Shaping an antibody against an antitoxin

A proline sits between a tyrosine and a histidine, just past a short helix on our target, an antitoxin. The surrounding site mixes helices and loops, charged side chains and greasy ones. The binder is an antibody Fv, the paired variable domains of a heavy and a light chain.

Target: MEKPEVLWTRIEVNPRIMLGKPVIRGTRIPVELILRKLSEGATEEMLLEAYPHLTREDIRAALAFAAALLANEESLTL

Starting binder: VH: QVQLQESGPGLVKPSETLSVTCTVSGGSISSHDDDLGWIRQPPGKGLEWIGSIFFGVDIKYNPSLKSRVTISVDTSKNQFSLKLSSVTAADTAVYYCARESELLVSSGGKKSLEKTAHWGQGTLVTVSS VL: DIQMTQSPSTLSASVGDSVTITCRASQSISRVLAWYQQKPGKAPKLLIYKASKLASGVPSRFSGSGSGTEFTLTISSLQPDDFATYYCQQDYSTPYTFGQGTKLEIK

The two are predicted to dock like this:
């Protein structure tokens, strides 16, 4: 299964930034914040308006990053 | 209702460290969705942004103050604090804390992300011998 | 750093008038501009964000417009409660910066 490498170039994991949390490159907006707002019912359009430095591609990269992590990570304990 | 209240010493001697604490009530500061900030206003003058904590962990400071300023959080007390070292008379100001959020709200079945902003009442800190 | 310049510095008007305050940014800030109202001895209160969106509880006689580098706050049908100092602020890029303020006085 191929990873969406283009989308991953938009995500940064750097220990010096946000304690190593995944962020949108250049913005320091956490991937988890994007996912949490979407889970609360926010749309892409709402996020683009609320966070003016985000692009639609950044939001999609956050989703792709999370999907890739789930595909390659340990099981979740529910 | 979220409320913010600044507390500080009122008077600080030159060359010492100014310290102000913001206590938040009616809401937790543990969320990484809120931005927590410090703004000051010298008497009779305009507003100057000092710095903010973005997304719970990303701290940015005004470059004009960067070498002298520290912002910190104490989640157990629901407080965040400002320290400004090596103060002079130019640091005399009302110090405000602020909390900003992007909240998903529903009204009449419609959802929108709305910005909310809560400011404390401000506390005057005077730098004088 | 992005400089914010307001005009006029002082504005005199009567109850019932409409007034406009202008804010200019030294470089584009898209629509990422806020307007605050401040009364003596009080903290600033958010009126407008994202150039044109009313904050909760703000009367509709307040409106904002603009994009890029030029922005306006319009207050229609002035009420006694509206005489205050108004600040614009860009929150597009750190350091966040404020205009120098516009004092709206009763004529």

Every structure and every verdict on binding here is computed, not measured. Each mutant is compared with the template, the best design so far. Numbering is sequential along each chain, without an antibody scheme. Binder residues are marked heavy or light, and unmarked residues are the target's.

Problem: With heavy L104R and heavy K111R, both in CDR-H3, is the binder predicted to hold the target as well as before?

Solution: No, it is predicted to hold less well. In the template, heavy L104 lies against E40, G41 and A42, where a helix ends, and heavy K111 only grazes E40, G41 and M46. The mutant has no reliable pose. The small glycine and alanine may suit leucine better than a long, charged arginine, but either substitution could be responsible.

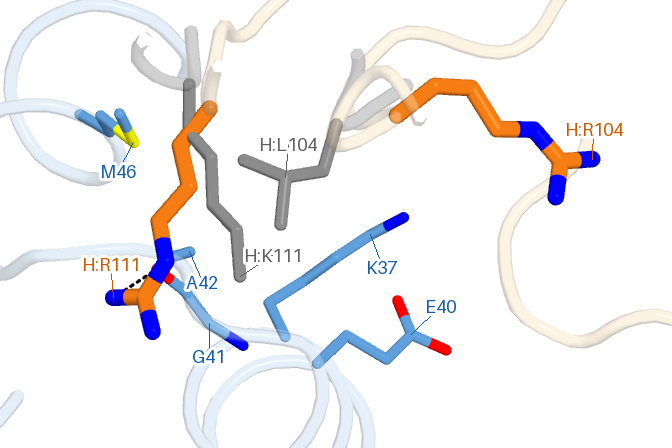
Heavy L104R and K111R near target K37, E40, G41, A42 and M46, with old side chains gray, new ones orange and target residues blue. The close-ups each come from a single predicted structure, whose polar contacts are dashed; a bond that most other predictions lack is treated as absent in the text.

Problem: Is the mutant with heavy D58E and heavy L104Y predicted to be a better binder than the template?

Solution: No, it is predicted to be poorer. Heavy D58, in CDR-H2, normally touches M18 and forms a salt bridge with R28. Glutamate keeps the charge but reaches further, while tyrosine brings a bulky ring to the G41 and A42 surface. The complex cannot be modelled with confidence, so contacts offer no explanation. The template stays.

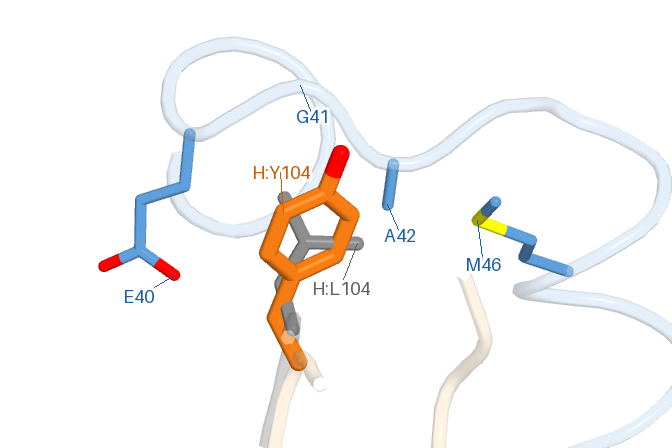
Heavy L104Y with target E40, G41, A42 and M46.

Problem: Would you expect heavy F55R and heavy L113R to loosen the hold?

Solution: Yes, the predicted hold loosens. Heavy F55, in CDR-H2, rests on R28, I29, P30 and L33, and heavy L113, in CDR-H3, covers A42, M46, L47 and A50. No dependable pose emerges for the mutant. Both patches are largely nonpolar, so burying a charge in either is probably costly.

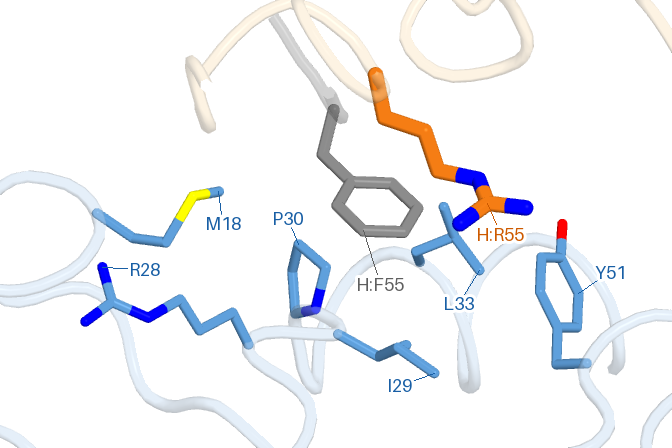
Heavy F55R, laid onto the earlier design's pose, with target M18, R28, I29, P30, L33 and Y51.

Problem: True or false: with heavy E102Y and light D91S, the binder is predicted to bind less well than the template.

Solution: False; it is predicted to bind about as well. Heavy 102, in CDR-H3, touches A50 and Y51 and hydrogen bonds to K37 through its backbone, whether it is glutamate or tyrosine. A backbone bond needs no particular side chain, which may explain the tolerance. Light 91, in CDR-L3, has no lasting target contact in either form. Neither substitution is kept.

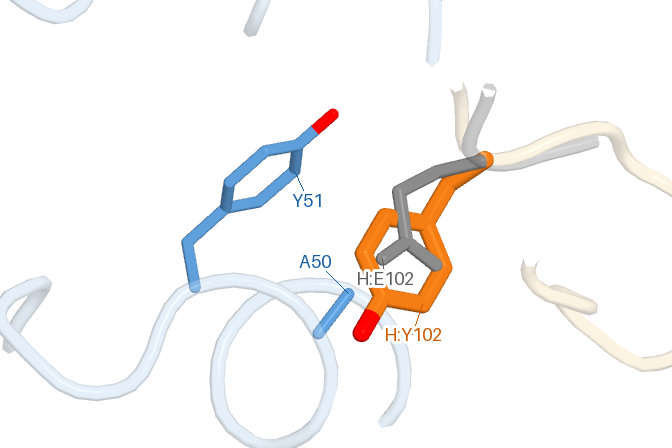
Heavy E102Y with target A50 and Y51.

Problem: Does the heavy K60Q mutant hold the target as well as before in the prediction?

Solution: Yes, and its predicted hold is even better. Heavy K60, in CDR-H2, puts a positive charge close to the positive R28. Neutral glutamine settles against that arginine instead, so relief of repulsion is the likely reason. Heavy D58 also gains a hydrogen bond to the M18 backbone. This mutant becomes the template.

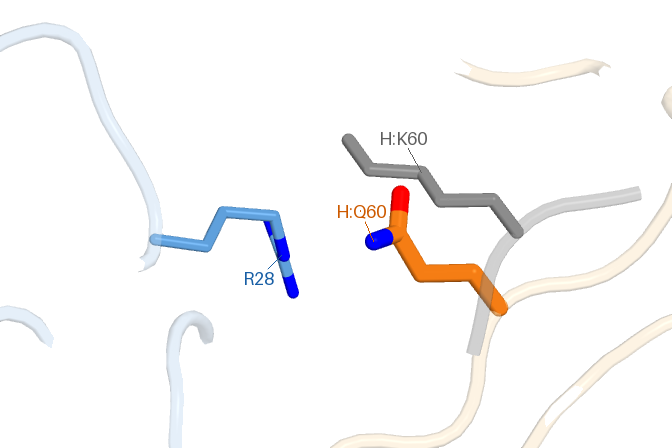
Heavy K60Q with target R28.

Problem: Do light S30N and light Y92W make a better predicted binder than the template?

Solution: Yes, this is the better predicted binder. Light Y92, in CDR-L3, leans on H53 and bonds to it through its own backbone. Tryptophan does both and also reaches P52, and proline rings stack well on aromatic faces. Nearby, light R31 gains contact with P52 and a hydrogen bond to the E49 backbone. Light 30, in CDR-L1, only brushes P52 before and after. Tryptophan looks the likelier contributor, though this pair cannot prove it. Both are carried forward.

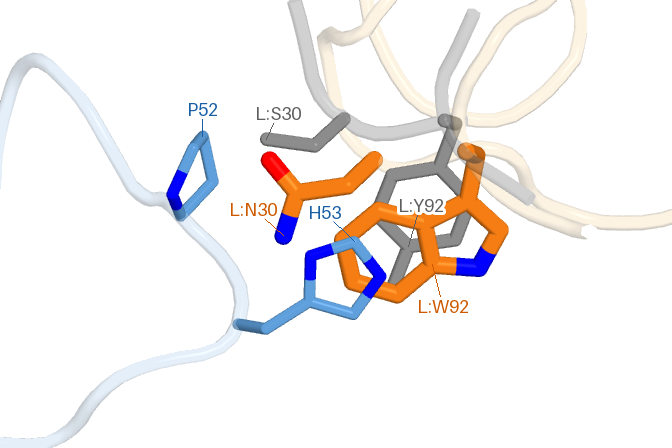
Light Y92W and S30N with target P52 and H53.

Problem: Would you expect heavy D58R to loosen the hold?

Solution: Yes, it loosens in the prediction. The arginine touches I17 and M18 and hydrogen bonds to the T27 backbone, but the salt bridge with R28 is gone, as is the contact between heavy Q60 and R28. The new contacts apparently cannot repay trading an opposite charge for a like one. Aspartate stays.

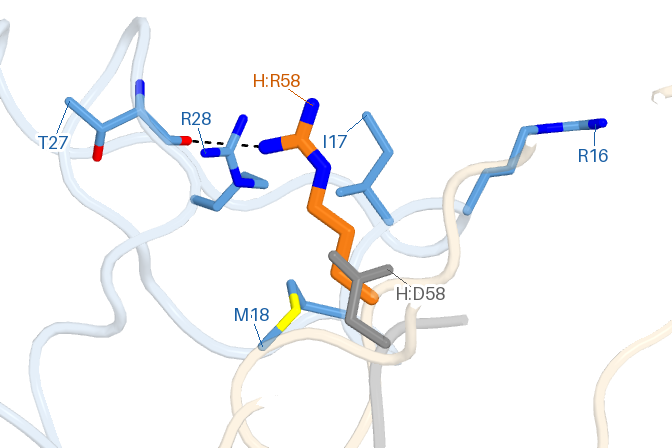
Heavy D58R with target R16, I17, M18, T27 and R28.

Problem: True or false: with light W92L, predicted binding falls short of the template's.

Solution: True, and the predicted drop is large. Leucine keeps the backbone bond and the contact with H53 but misses P52. Light R31 also lets go of E49 and P52. This lone substitution shows that tryptophan matters here, probably both by covering the proline and by steadying the neighbouring CDR-L1 loop.

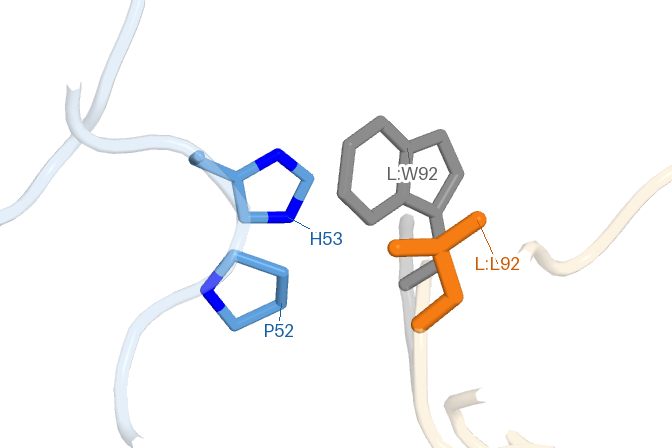
Light W92L with target P52 and H53.

Problem: With heavy Q60K and light W92Y, is the binder predicted to hold on as well as before?

Solution: No, it is predicted to hold far less well. Both positions return to their starting residues. Lysine again places like charge beside R28, tyrosine meets H53 without reaching P52, and light R31 loses its bond to the E49 backbone. Light N30 is still present and evidently cannot make up for these losses.

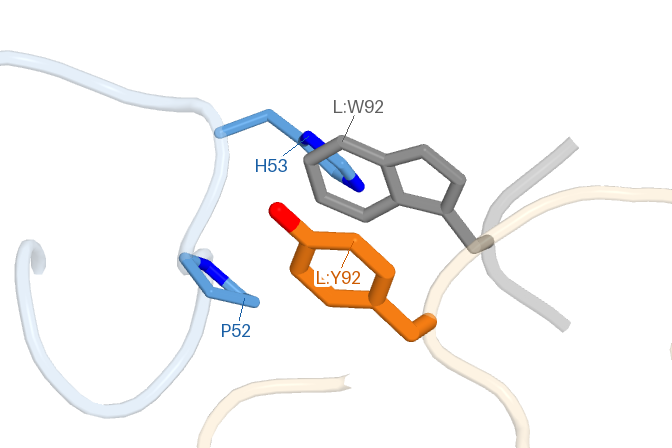
Light W92Y with target P52 and H53.

Problem: Is the mutant with heavy D33E and light R31F a better predicted binder than the template?

Solution: No, it is predicted to be poorer. Heavy D33, in CDR-H1, forms salt bridges with the helical R36 and K37, though it also lies near the negative E40. Glutamate keeps this arrangement and adds packing against L33 and R36. Phenylalanine at light 31 still touches P52 but can form neither the salt bridge nor the hydrogen bond with E49. That loss is the more visible suspect, although neither substitution is tested alone.

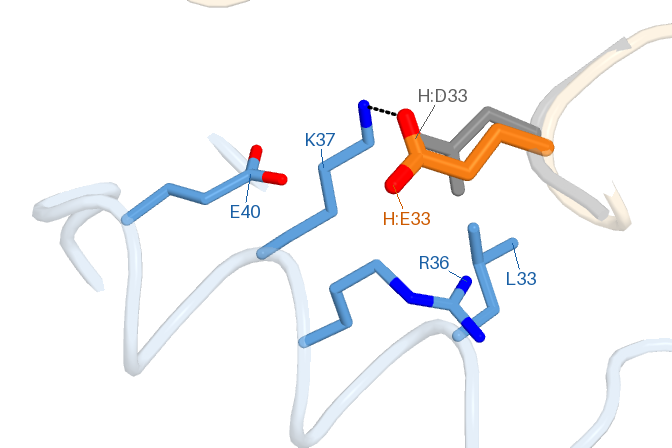
Heavy D33E with target L33, R36, K37 and E40.

Problem: Would you expect heavy D58E and light R31K to loosen the hold?

Solution: Yes, the modelled hold loosens, although both charges are conserved. Heavy E58 keeps the R28 salt bridge and adds a hydrogen bond to the M18 backbone. Light K31 keeps the E49 salt bridge and the P52 contact but drops the bond to the E49 backbone. Arginine's branched tip may serve better than lysine's single amine, or the longer acid may fit less comfortably. The contacts do not settle which.

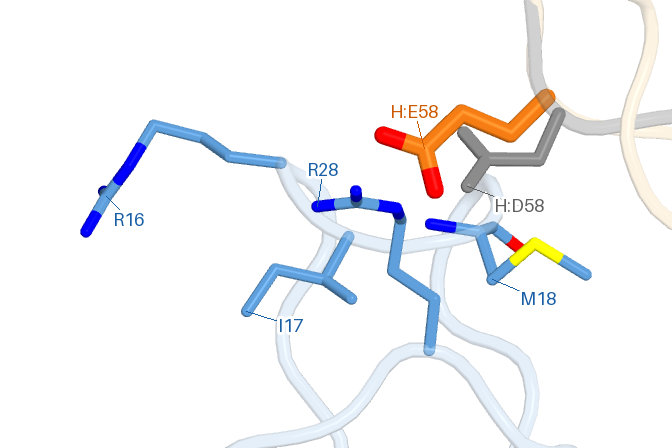
Heavy D58E with target R16, I17, M18 and R28.

Problem: True or false: with heavy L104Q and light W92F, the binder is predicted to bind less well than the template.

Solution: True; predicted binding is far weaker. Glutamine puts a polar amide where leucine meets E40, G41 and A42, and phenylalanine offers P52 and H53 a smaller ring. The mutant yields no trustworthy pose. All the heavy L104 replacements share that result, which suggests leucine matters, though each comes with a second substitution.

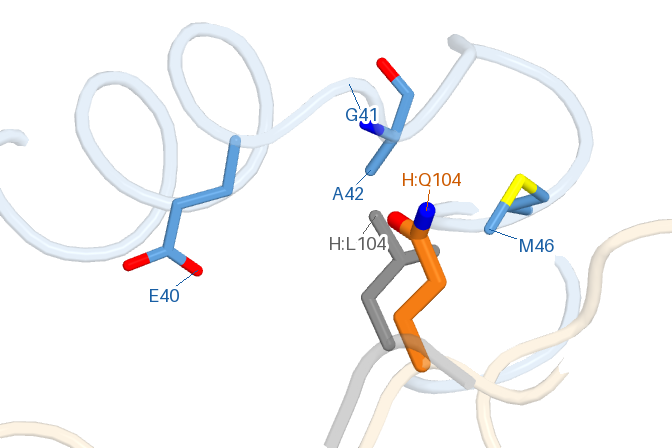
Heavy L104Q with target E40, G41, A42 and M46.

Problem: Is the heavy D33A mutant predicted to hold the target as well as before?

Solution: No, its predicted hold is weaker. Alanine only skims L33 and K37. It removes the like charge near E40, but also the salt bridges to R36 and K37. The attraction seems to outweigh the repulsion, so aspartate stays.

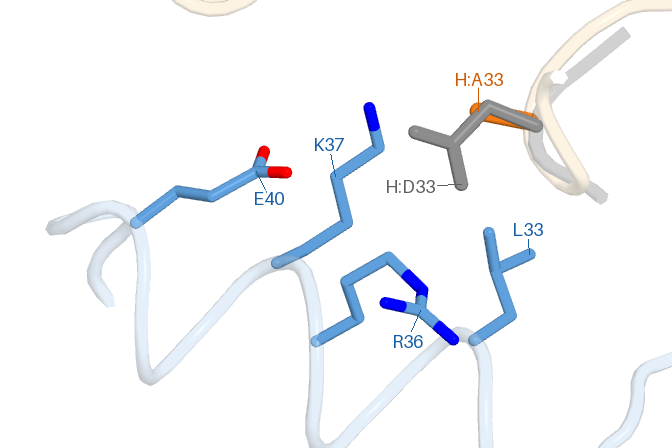
Heavy D33A with target L33, R36, K37 and E40.

Problem: Do heavy F55L and light W92Y make a better predicted binder than the template?

Solution: No, a far poorer one is predicted. In this template heavy F55 touches M18, I29, P30 and L33, and the smaller leucine keeps only M18 and P30. Tyrosine at light 92 again misses P52, and light R31 loses its bonds to E49. Earlier mutants that give up the tryptophan also fare badly, so the drop cannot simply be assigned to heavy F55L.

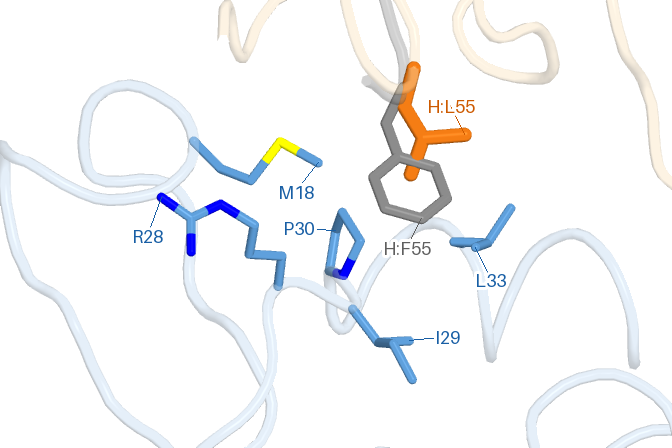
Heavy F55L with target M18, R28, I29, P30 and L33.

Problem: Would you expect heavy Q60Y and light R31Y to loosen the hold?

Solution: Yes, the predicted hold loosens greatly. Heavy Y60 hardly meets R28, where glutamine sits snugly. Light Y31 stays on P52 but gives up the salt bridge and hydrogen bond with E49. Both rings seem poor stand-ins for flexible polar side chains, though their separate costs are unknown.

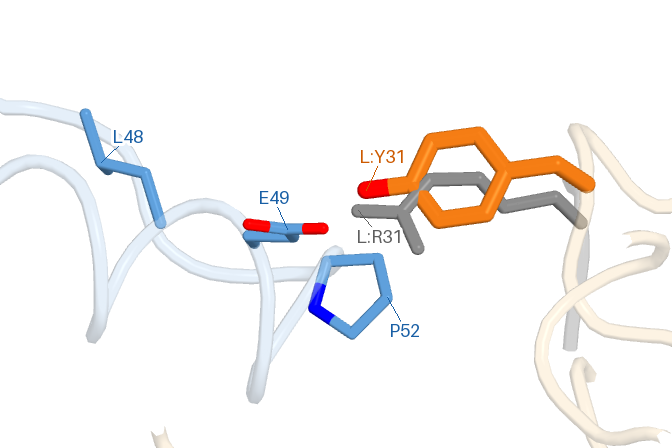
Light R31Y with target L48, E49 and P52.

Problem: True or false: with heavy F55L and light K50R, predicted binding falls short of the template's.

Solution: False; it is now predicted to bind better. Light K50, in CDR-L2, touches A50 and P52 and hydrogen bonds to the A50 backbone. Arginine keeps the packing, moves the hydrogen bond to the E49 backbone and forms a salt bridge with E49. Light R31 gives up its own salt bridge but lies against that glutamate. Heavy L55 again touches just M18 and P30. The closer engagement of E49 plausibly explains the gain, but neither substitution is isolated. Both enter the template.

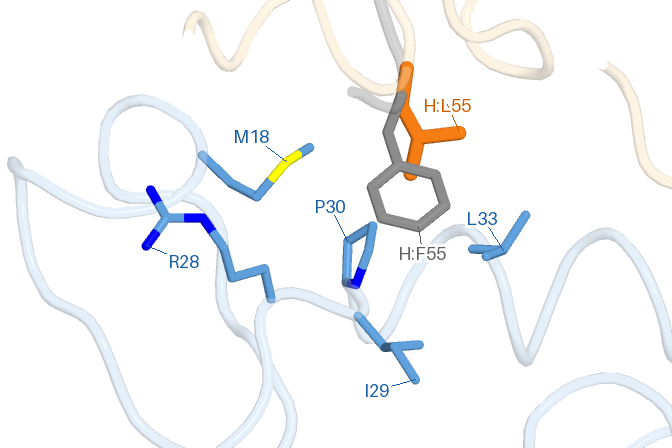
Heavy F55L with target M18, R28, I29, P30 and L33.

Problem: Does the heavy V57P mutant hold on as well as before in the prediction?

Solution: No, it is predicted to hold less well. Heavy V57, in CDR-H2, lies against M18 and L19. Proline keeps only L19, and heavy L55 loses M18 too. Proline's constrained backbone may reshape the loop and draw it off the methionine. Valine stays.

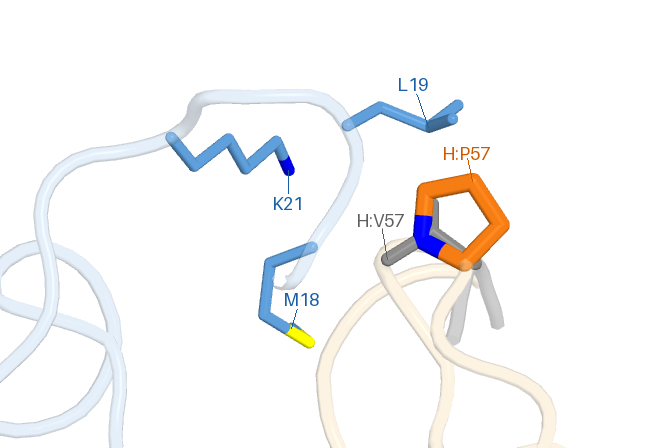
Heavy V57P with target M18, L19 and K21.

The best design overall carries heavy F55L and K60Q with light S30N, K50R and Y92W. It has a confidently modelled interface and is predicted to bind far better than the start.

Final binder: VH: QVQLQESGPGLVKPSETLSVTCTVSGGSISSHDDDLGWIRQPPGKGLEWIGSIFLGVDIQYNPSLKSRVTISVDTSKNQFSLKLSSVTAADTAVYYCARESELLVSSGGKKSLEKTAHWGQGTLVTVSS VL: DIQMTQSPSTLSASVGDSVTITCRASQSINRVLAWYQQKPGKAPKLLIYRASKLASGVPSRFSGSGSGTEFTLTISSLQPDDFATYYCQQDWSTPYTFGQGTKLEIK

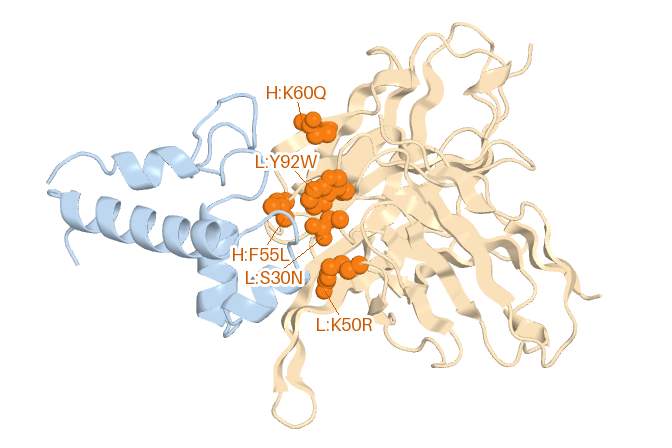
The final complex, with the target pale blue, the binder pale orange and side chains that differ from the start as orange spheres.

What does this target want? Around P52 and H53, the predictions favor tryptophan at light 92, since every mutant that replaces it fares far worse. Around E49 they favor positive, hydrogen-bonding side chains: arginines at light 31 and light 50, beside the salt bridge from light K53. The basic patches call for acids, with aspartate at heavy 33 facing R36 and at heavy 58 facing R28, and a neutral glutamine alongside at heavy 60.

The nonpolar patches appear to suit moderate hydrophobic side chains: leucine at heavy 55 and valine at heavy 57 around M18, leucine at heavy 104 over G41 and A42, and leucine at heavy 113 over M46, L47 and A50. Heavy 102 appears to accept tyrosine as well as glutamate. The predictions discourage positive charge beside R28 and proline at heavy 57. With less certainty, because the substitutions come in pairs, they also discourage aromatic rings at light 31 and charged or polar groups on the nonpolar patches.